The surface this binder covers lies on a heme-binding protein from Methanomassiliicoccales. It takes in a helix bearing acidic and aromatic side chains, a few strand residues, and loops rich in methionine, phenylalanine and arginine. The structures and binding effects here all come from computation, so please don't take them as laboratory results.

Here is the target, possibly one domain of the full protein: MKHLGDAELRRYDDLVLATVYDMDDDEAFSLLFQYMNGNNDQESKLPMTAPVVSRSGEPADPDPEGMMAFMLPSDVKFAEAPKPLDPRAVLELKEGGLFAVMRLSGRAGRVDVQGRTEDLKAELKEADYVMDGRPFLMRYSSPFTSGFMRHNEVAVRVVPGPEKRE

And here is our starting minibinder, 78 residues in three helices: SGEEMARIRKLGDELVAIGMSGPMTDEKVEEMVRKIEPLVDKYLQKVYGKTFADLSLEDRKEFARDLILAFMVEFNRQ

The two are predicted to dock like this:
Amino acid sequence: MKHLGDAELRRYDDLVLATVYDMDDDEAFSLLFQYMNGNNDQESKLPMTAPVVSRSGEPADPDPEGMMAFMLPSDVKFAEAPKPLDPRAVLELKEGGLFAVMRLSGRAGRVDVQGRTEDLKAELKEADYVMDGRPFLMRYSSPFTSGFMRHNEVAVRVVPGPEKRE
Amino acid sequence: SGEEMARIRKLGDELVAIGMSGPMTDEKVEEMVRKIEPLVDKYLQKVYGKTFADLSLEDRKEFARDLILAFMVEFNRQ
Repeated sequence: MKHLGDAELRRYDDLVLATVYDMDDDEAFSLLFQYMNGNNDQESKLPMTAPVVSRSGEPADPDPEGMMAFMLPSDVKFAEAPKPLDPRAVLELKEGGLFAVMRLSGRAGRVDVQGRTEDLKAELKEADYVMDGRPFLMRYSSPFTSGFMRHNEVAVRVVPGPEKRE
Repeated sequence: SGEEMARIRKLGDELVAIGMSGPMTDEKVEEMVRKIEPLVDKYLQKVYGKTFADLSLEDRKEFARDLILAFMVEFNRQ
């Protein structure tokens, strides 16, 4: 595990996501939860995995696309994944690679996530890494075993910056 | 204990059923809280320093969704 200040570099494999775009959190959660629990073309129940992936739409963003996604189990291949019955949910293959990840303490409200994302961008610039995609929130469910904390992280796929590639 | 794990499993199944019934509403949140009340107040007091009643509606819904996911992930409801 490699650290860049408060950030951590991780490698992730390709992931299969069930994703909804531009939907409020209650509807998005309900739609994706039903998909994982049999509302799909195979009527199959898929084990839930952590984390839930999301990105808030930003009104001032030129591309203000919000999203929520659930990860399918790692042993489910994209081509074989059950298809959503609701057309607002789509299956996506998220390209793996190197990711920079930064933990949020406490609640992951919109302002908190935005601020932590700026912190992450600053650390990447200091360490000469370039973002390869949009930042996102990973929300891990409240751990009953610890009894103490929400675990949330902001993350983005990265590649080495110009100086590192020389 | 075996009896305690069976009660937790049953609670988890009930929470999943609420999650399967559609988008979260005030009524569903209240139903969930009634089912888990002994666990909720202790957790919220320790983590937030607040009772469930002091949480905003948005925070209550978020907590309810997180709770459903926690039961699904930890106990494999499939």

We begin with arginine 65 to tyrosine, phenylalanine 71 to glycine and glutamate 74 to methionine, all in the binder's third helix. This variant is expected to be a weaker binder than the start, and it cannot be placed reliably on the target. Arg65 had a salt bridge to the target's Asp26, and Phe71 lay against its Phe144, which Glu74 only grazed. Losing both a charge pair and an aromatic contact could explain the result.

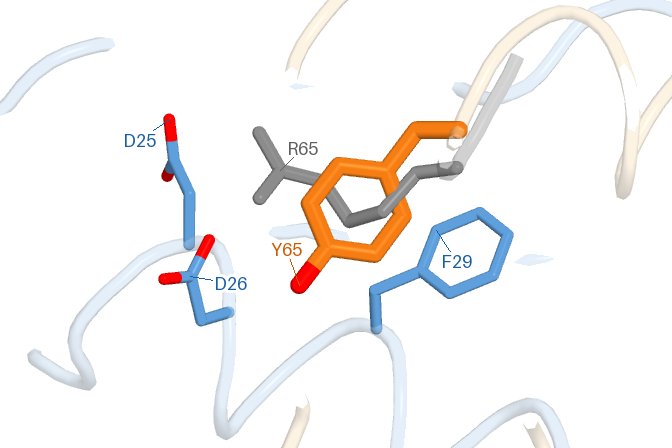
Arginine 65 to tyrosine near the target's Asp25, Asp26 and Phe29, with the old side chain gray, the new one orange and target residues blue. Throughout, dashed lines are the polar contacts of just the one model drawn; a bond that most other predictions lack is treated as absent in the text.

Next come isoleucine 68 to tyrosine and glutamine 78 to glycine. Again we expect a weaker binder than the start, with no dependable pose. The terminal Gln78 hardly reached the target, whereas Ile68 nestled against the target's Phe29 and Phe33, where a larger, more polar ring may fit poorly.

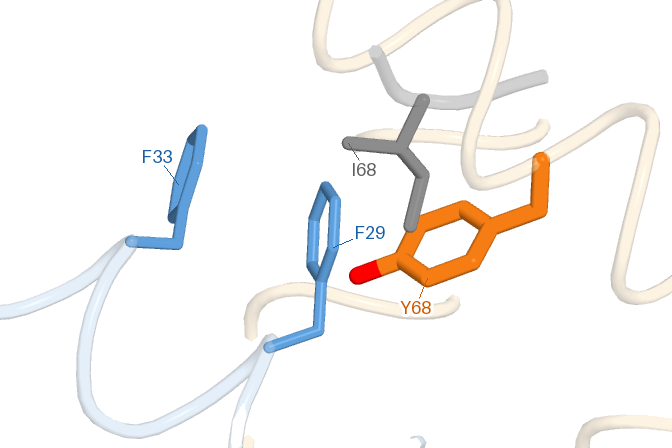
Isoleucine 68 to tyrosine beside the target's Phe29 and Phe33.

Now take asparagine 76 to aspartate, in the binder's tail. This is expected to be a stronger binder, and it becomes the running best. Asparagine merely brushed the target's Pro47. Aspartate rests against it, forms a salt bridge with Lys45 and hydrogen-bonds to the backbone of Met48. The two side chains are similar in size, so the added charge is the likely cause.

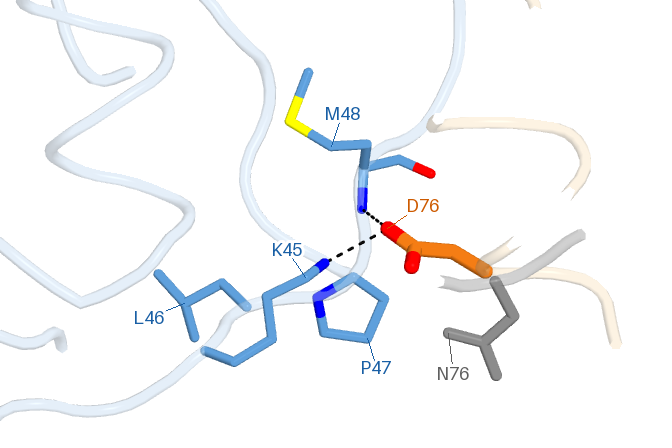
Asparagine 76 to aspartate by the target's Lys45, Pro47 and Met48.

On that background we have methionine 20 to glycine, proline 23 to histidine and lysine 42 to methionine. The prediction is a much weaker binder, whose position is uncertain. Met20, in the first helix, covered the target's Phe33 and Asn37, and the loop residue Pro23 met its Asp26, Glu27 and Ser30. Lys42 had no lasting contact. Glycine strips away packing surface, and removing proline may loosen the loop.

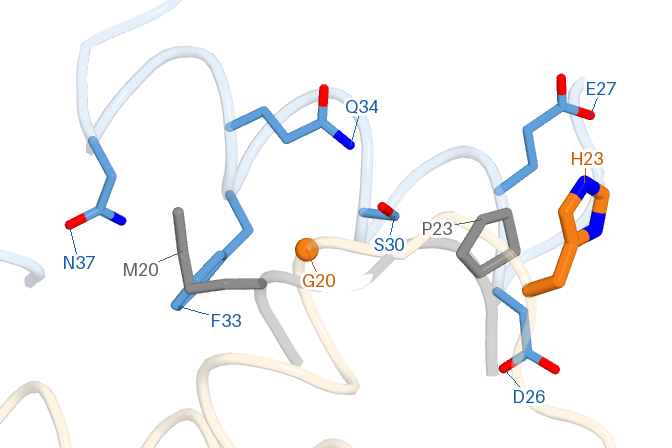
Methionine 20 to glycine and proline 23 to histidine along the target's Asp26, Glu27, Ser30, Phe33 and Asn37.

With glycine 22 to aspartate and aspartate 66 to serine, we also expect a far weaker binder, and no clear binding mode emerges. Gly22 only skimmed the target, but Asp66, in the third helix, paired with the target's Arg139 and Arg150. Neutral serine cannot keep those salt bridges.

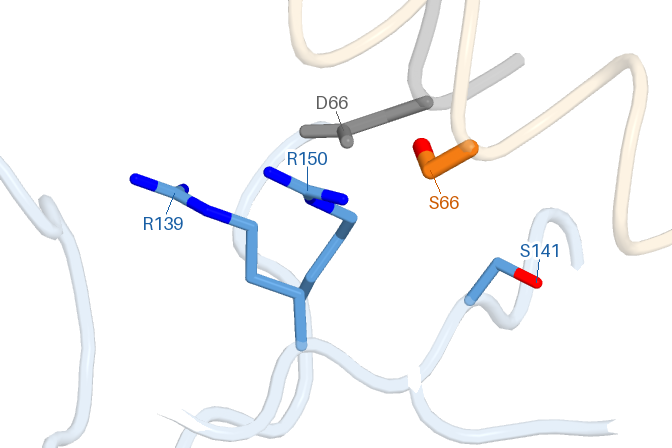
Aspartate 66 to serine near the target's Arg139 and Arg150.

Consider phenylalanine 52 to leucine with valine 73 to threonine. A much weaker binder is expected, without a trustworthy pose. Val73 sat on the target's Met48 and Thr49, and threonine swaps a methyl group for a hydroxyl at this largely nonpolar spot. Phe52 had no persistent target contact, though it could matter to the binder's fold.

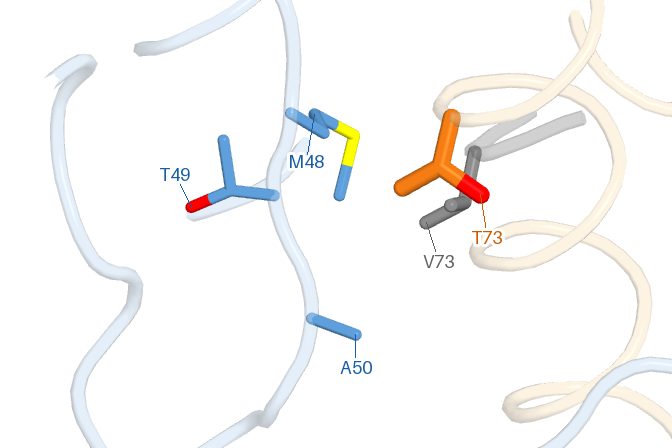
Valine 73 to threonine against the target's Met48, Thr49 and Ala50.

Methionine 24 to alanine and lysine 61 to aspartate together are predicted to make a far weaker binder, and the complex is unresolved. Met24 just reached the target's Asp26, while Lys61 formed a salt bridge with it. Reversing that charge plausibly turns attraction into repulsion.

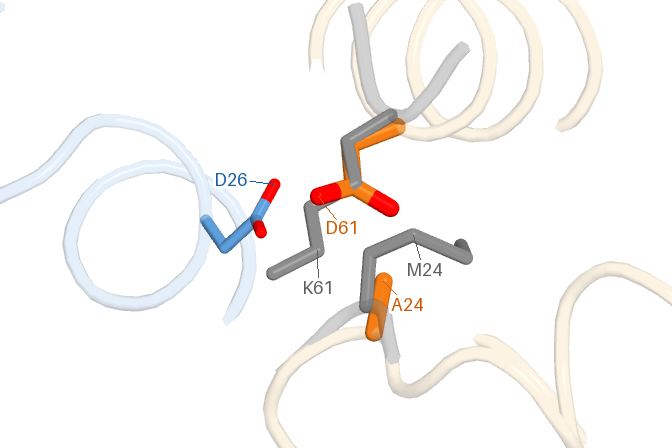
Lysine 61 to aspartate and methionine 24 to alanine beside the target's Asp26.

What about lysine 61 to arginine with arginine 65 to lysine? We expect a much weaker binder, again with no reliable placement. Lys61 paired with the target's Asp26, and Arg65 bridged its Asp25 and Asp26 while leaning on Phe29. Both charges survive the swap, so shape may matter: lysine lacks arginine's flat, branched tip.

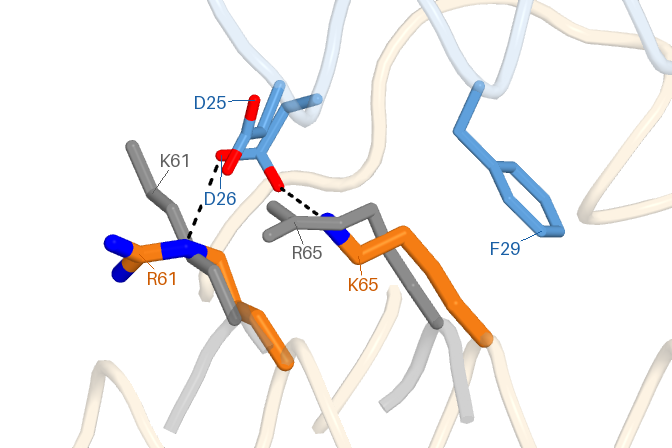
Arginine 65 to lysine and lysine 61 to arginine near the target's Asp25, Asp26 and Phe29.

We turn to leucine 67 to phenylalanine and arginine 77 to tryptophan. The variant is expected to be a stronger binder and takes over as the running best. Leu67 touched the target's Phe148; the new ring meets Phe144 instead, as the binder's Phe75 now does too. This aromatic cluster may supply the gain, since neither residue at 77 holds a target contact. Notice that the binder's Asp76 loses the contacts it had made.

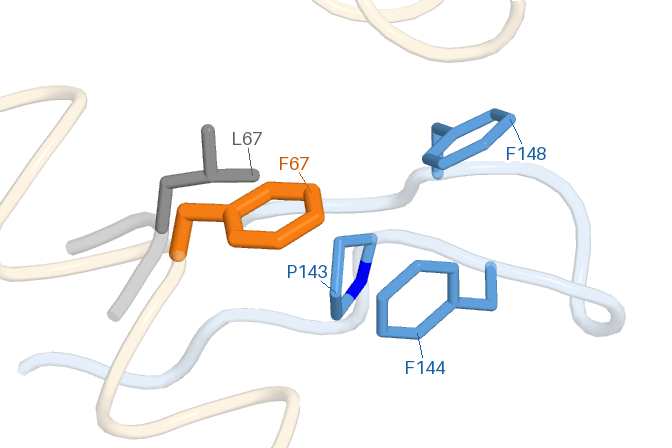
Leucine 67 to phenylalanine by the target's Pro143, Phe144 and Phe148.

Glutamate 62 to leucine and aspartate 66 to threonine give what is expected to be a far weaker binder. These third-helix acids both formed salt bridges with the target's Arg139 and Arg150, and Glu62 also reached Arg107. Now leucine lies against Arg139 and Met149, and threonine against Phe148 and Met149, while the binder's Phe67 leaves the target's Phe144. The new packing apparently cannot replace the charge pairs.

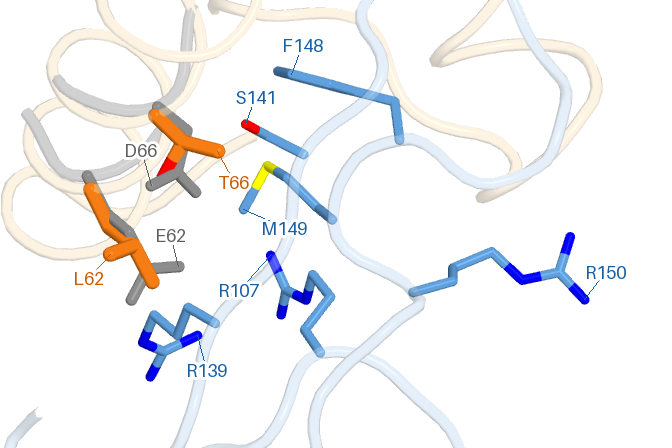
Glutamate 62 to leucine and aspartate 66 to threonine among the target's Arg107, Arg139, Phe148, Met149 and Arg150.

Then we have a substitution in each helix: valine 16 to leucine, leucine 39 to lysine and leucine 69 to valine. We expect a stronger binder, and all three carry forward. Leu16 keeps the target's Phe33 and extends to Asn37. Val69 keeps its Phe29 and Met48, exchanging Phe70 for Val52. Lys39 gains only a glancing touch on the target's Phe144 and Thr145, and the binder's Glu62 loses its bridge to the target's Arg107. A better nonpolar fit is plausible, but no one substitution can take the credit.

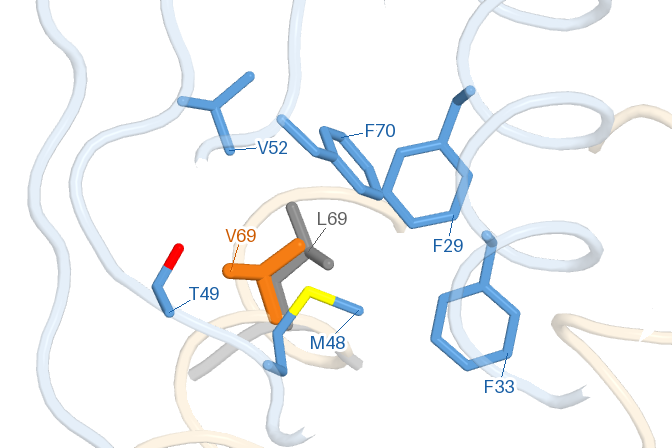
Leucine 69 to valine near the target's Phe29, Met48, Val52 and Phe70.

For methionine 20 to arginine with tyrosine 43 to glutamate, the expectation is a much weaker binder. Arg20 retains most of methionine's contacts and adds a hydrogen bond to the target's Asn37, but it brings positive charge close to Lys45. Position 43, in the second helix, trades the target's Phe144 for Met149. Repulsion and the lost aromatic contact may both contribute.

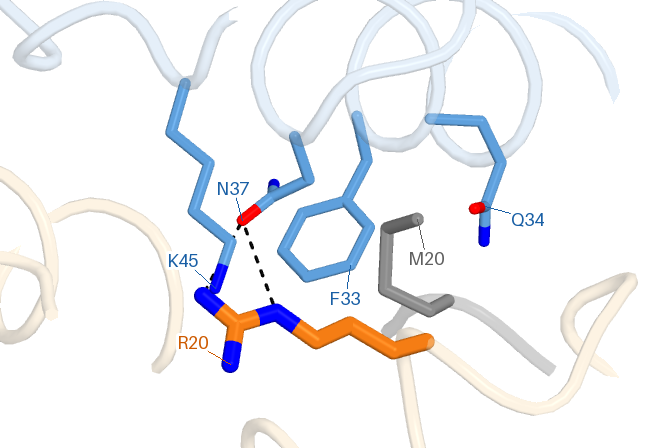
Methionine 20 to arginine by the target's Phe33, Gln34, Asn37 and Lys45.

Now look at lysine 61 to leucine and alanine 70 to glycine. This pair is expected to make a stronger binder, giving us a new running best. Leu61 still touches the target's Asp26 without the salt bridge, so that bridge appears dispensable. Position 70 goes from resting on the target's Ser141 and Pro143 to scarcely reaching them, while the binder's Val73 gains the target's Ala50. Perhaps glycine lets the helix settle closer, though the contacts don't clearly explain the gain.

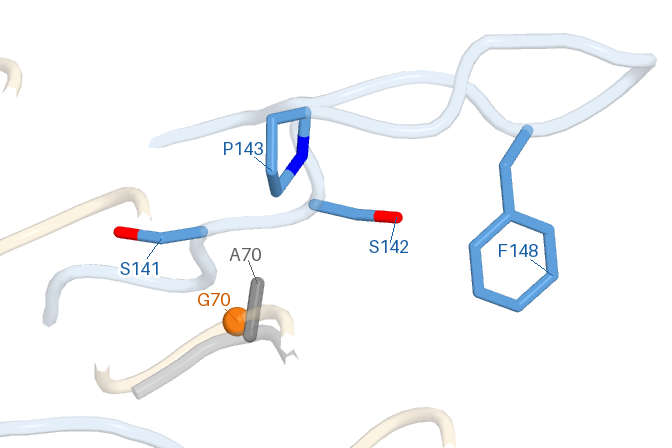
Alanine 70 to glycine facing the target's Ser141, Ser142 and Pro143.

Tyrosine 43 to lysine, aspartate 59 to asparagine and aspartate 66 to asparagine yield a predicted weaker binder. Tyr43 had been lying against the target's Arg150 and hydrogen-bonding to it; lysine bonds to the backbone of Pro143 and Phe144 instead. Asn59 gives up the salt bridge to the target's Arg107, and Asn66 those to Arg139 and Arg150, gaining a backbone hydrogen bond with Ser141. Those arginines seem to prefer charged partners.

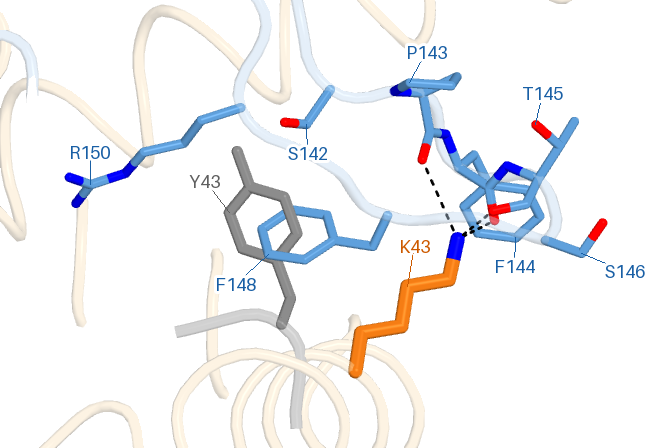
Tyrosine 43 to lysine near the target's Pro143, Phe144 and Arg150.

Here is glutamine 45 to valine, alongside valine 73 to threonine. It is expected to be a far weaker binder, and its pose is in doubt. Gln45 made no regular target contact, while Val73 lay across the target's Met48, Thr49 and Ala50. Threonine has now fared badly with two different companions, which points to the hydroxyl without proving it responsible.

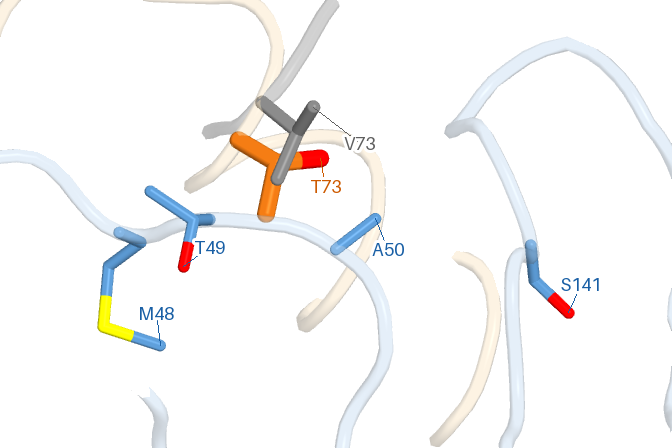
Valine 73 to threonine beside the target's Met48, Thr49 and Ala50.

The overall best, then, is the variant that introduced Leu61 and Gly70, which also carries Leu16, Lys39, Phe67, Val69, Asp76 and Trp77. It is expected to be a much stronger binder than the start, and its interface is modelled with confidence.

Its sequence is: SGEEMARIRKLGDELLAIGMSGPMTDEKVEEMVRKIEPKVDKYLQKVYGKTFADLSLEDRLEFARDFIVGFMVEFDWQ

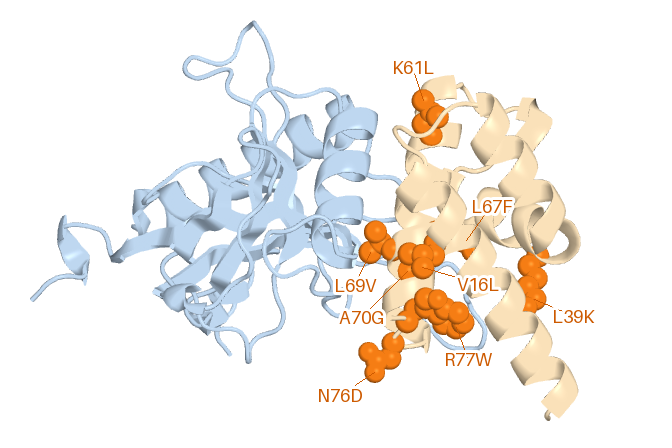
The final complex, with the target pale blue, the binder pale orange and side chains that differ from the start as orange spheres.

So what does this target want, bearing in mind that most substitutions came in groups? The predictions favor a nonpolar core: the binder's Leu16, Met20, Ile68, Val69, Met72 and Val73 over the target's Phe29, Phe33 and Met48, with aromatic rings at binder positions 67, 71 and 75 around its Phe144. Around that core they favor matched charges, with the binder's Arg65 facing the target's Asp25 and Asp26, and acids at 59, 62 and 66 facing its Arg107, Arg139 and Arg150. They also favor keeping the binder's Pro23 and Tyr43, and they accept leucine at 61 and glycine at 70. Aspartate at 76 helped when introduced, although its contacts did not last.

What the predictions argue against is neutralizing the binder's acids, especially Asp66, or replacing Arg65. They likewise discourage hydroxyls at 68 or 73, glycine at 20 or 71, and like charges placed together, as with aspartate at 61 or arginine at 20.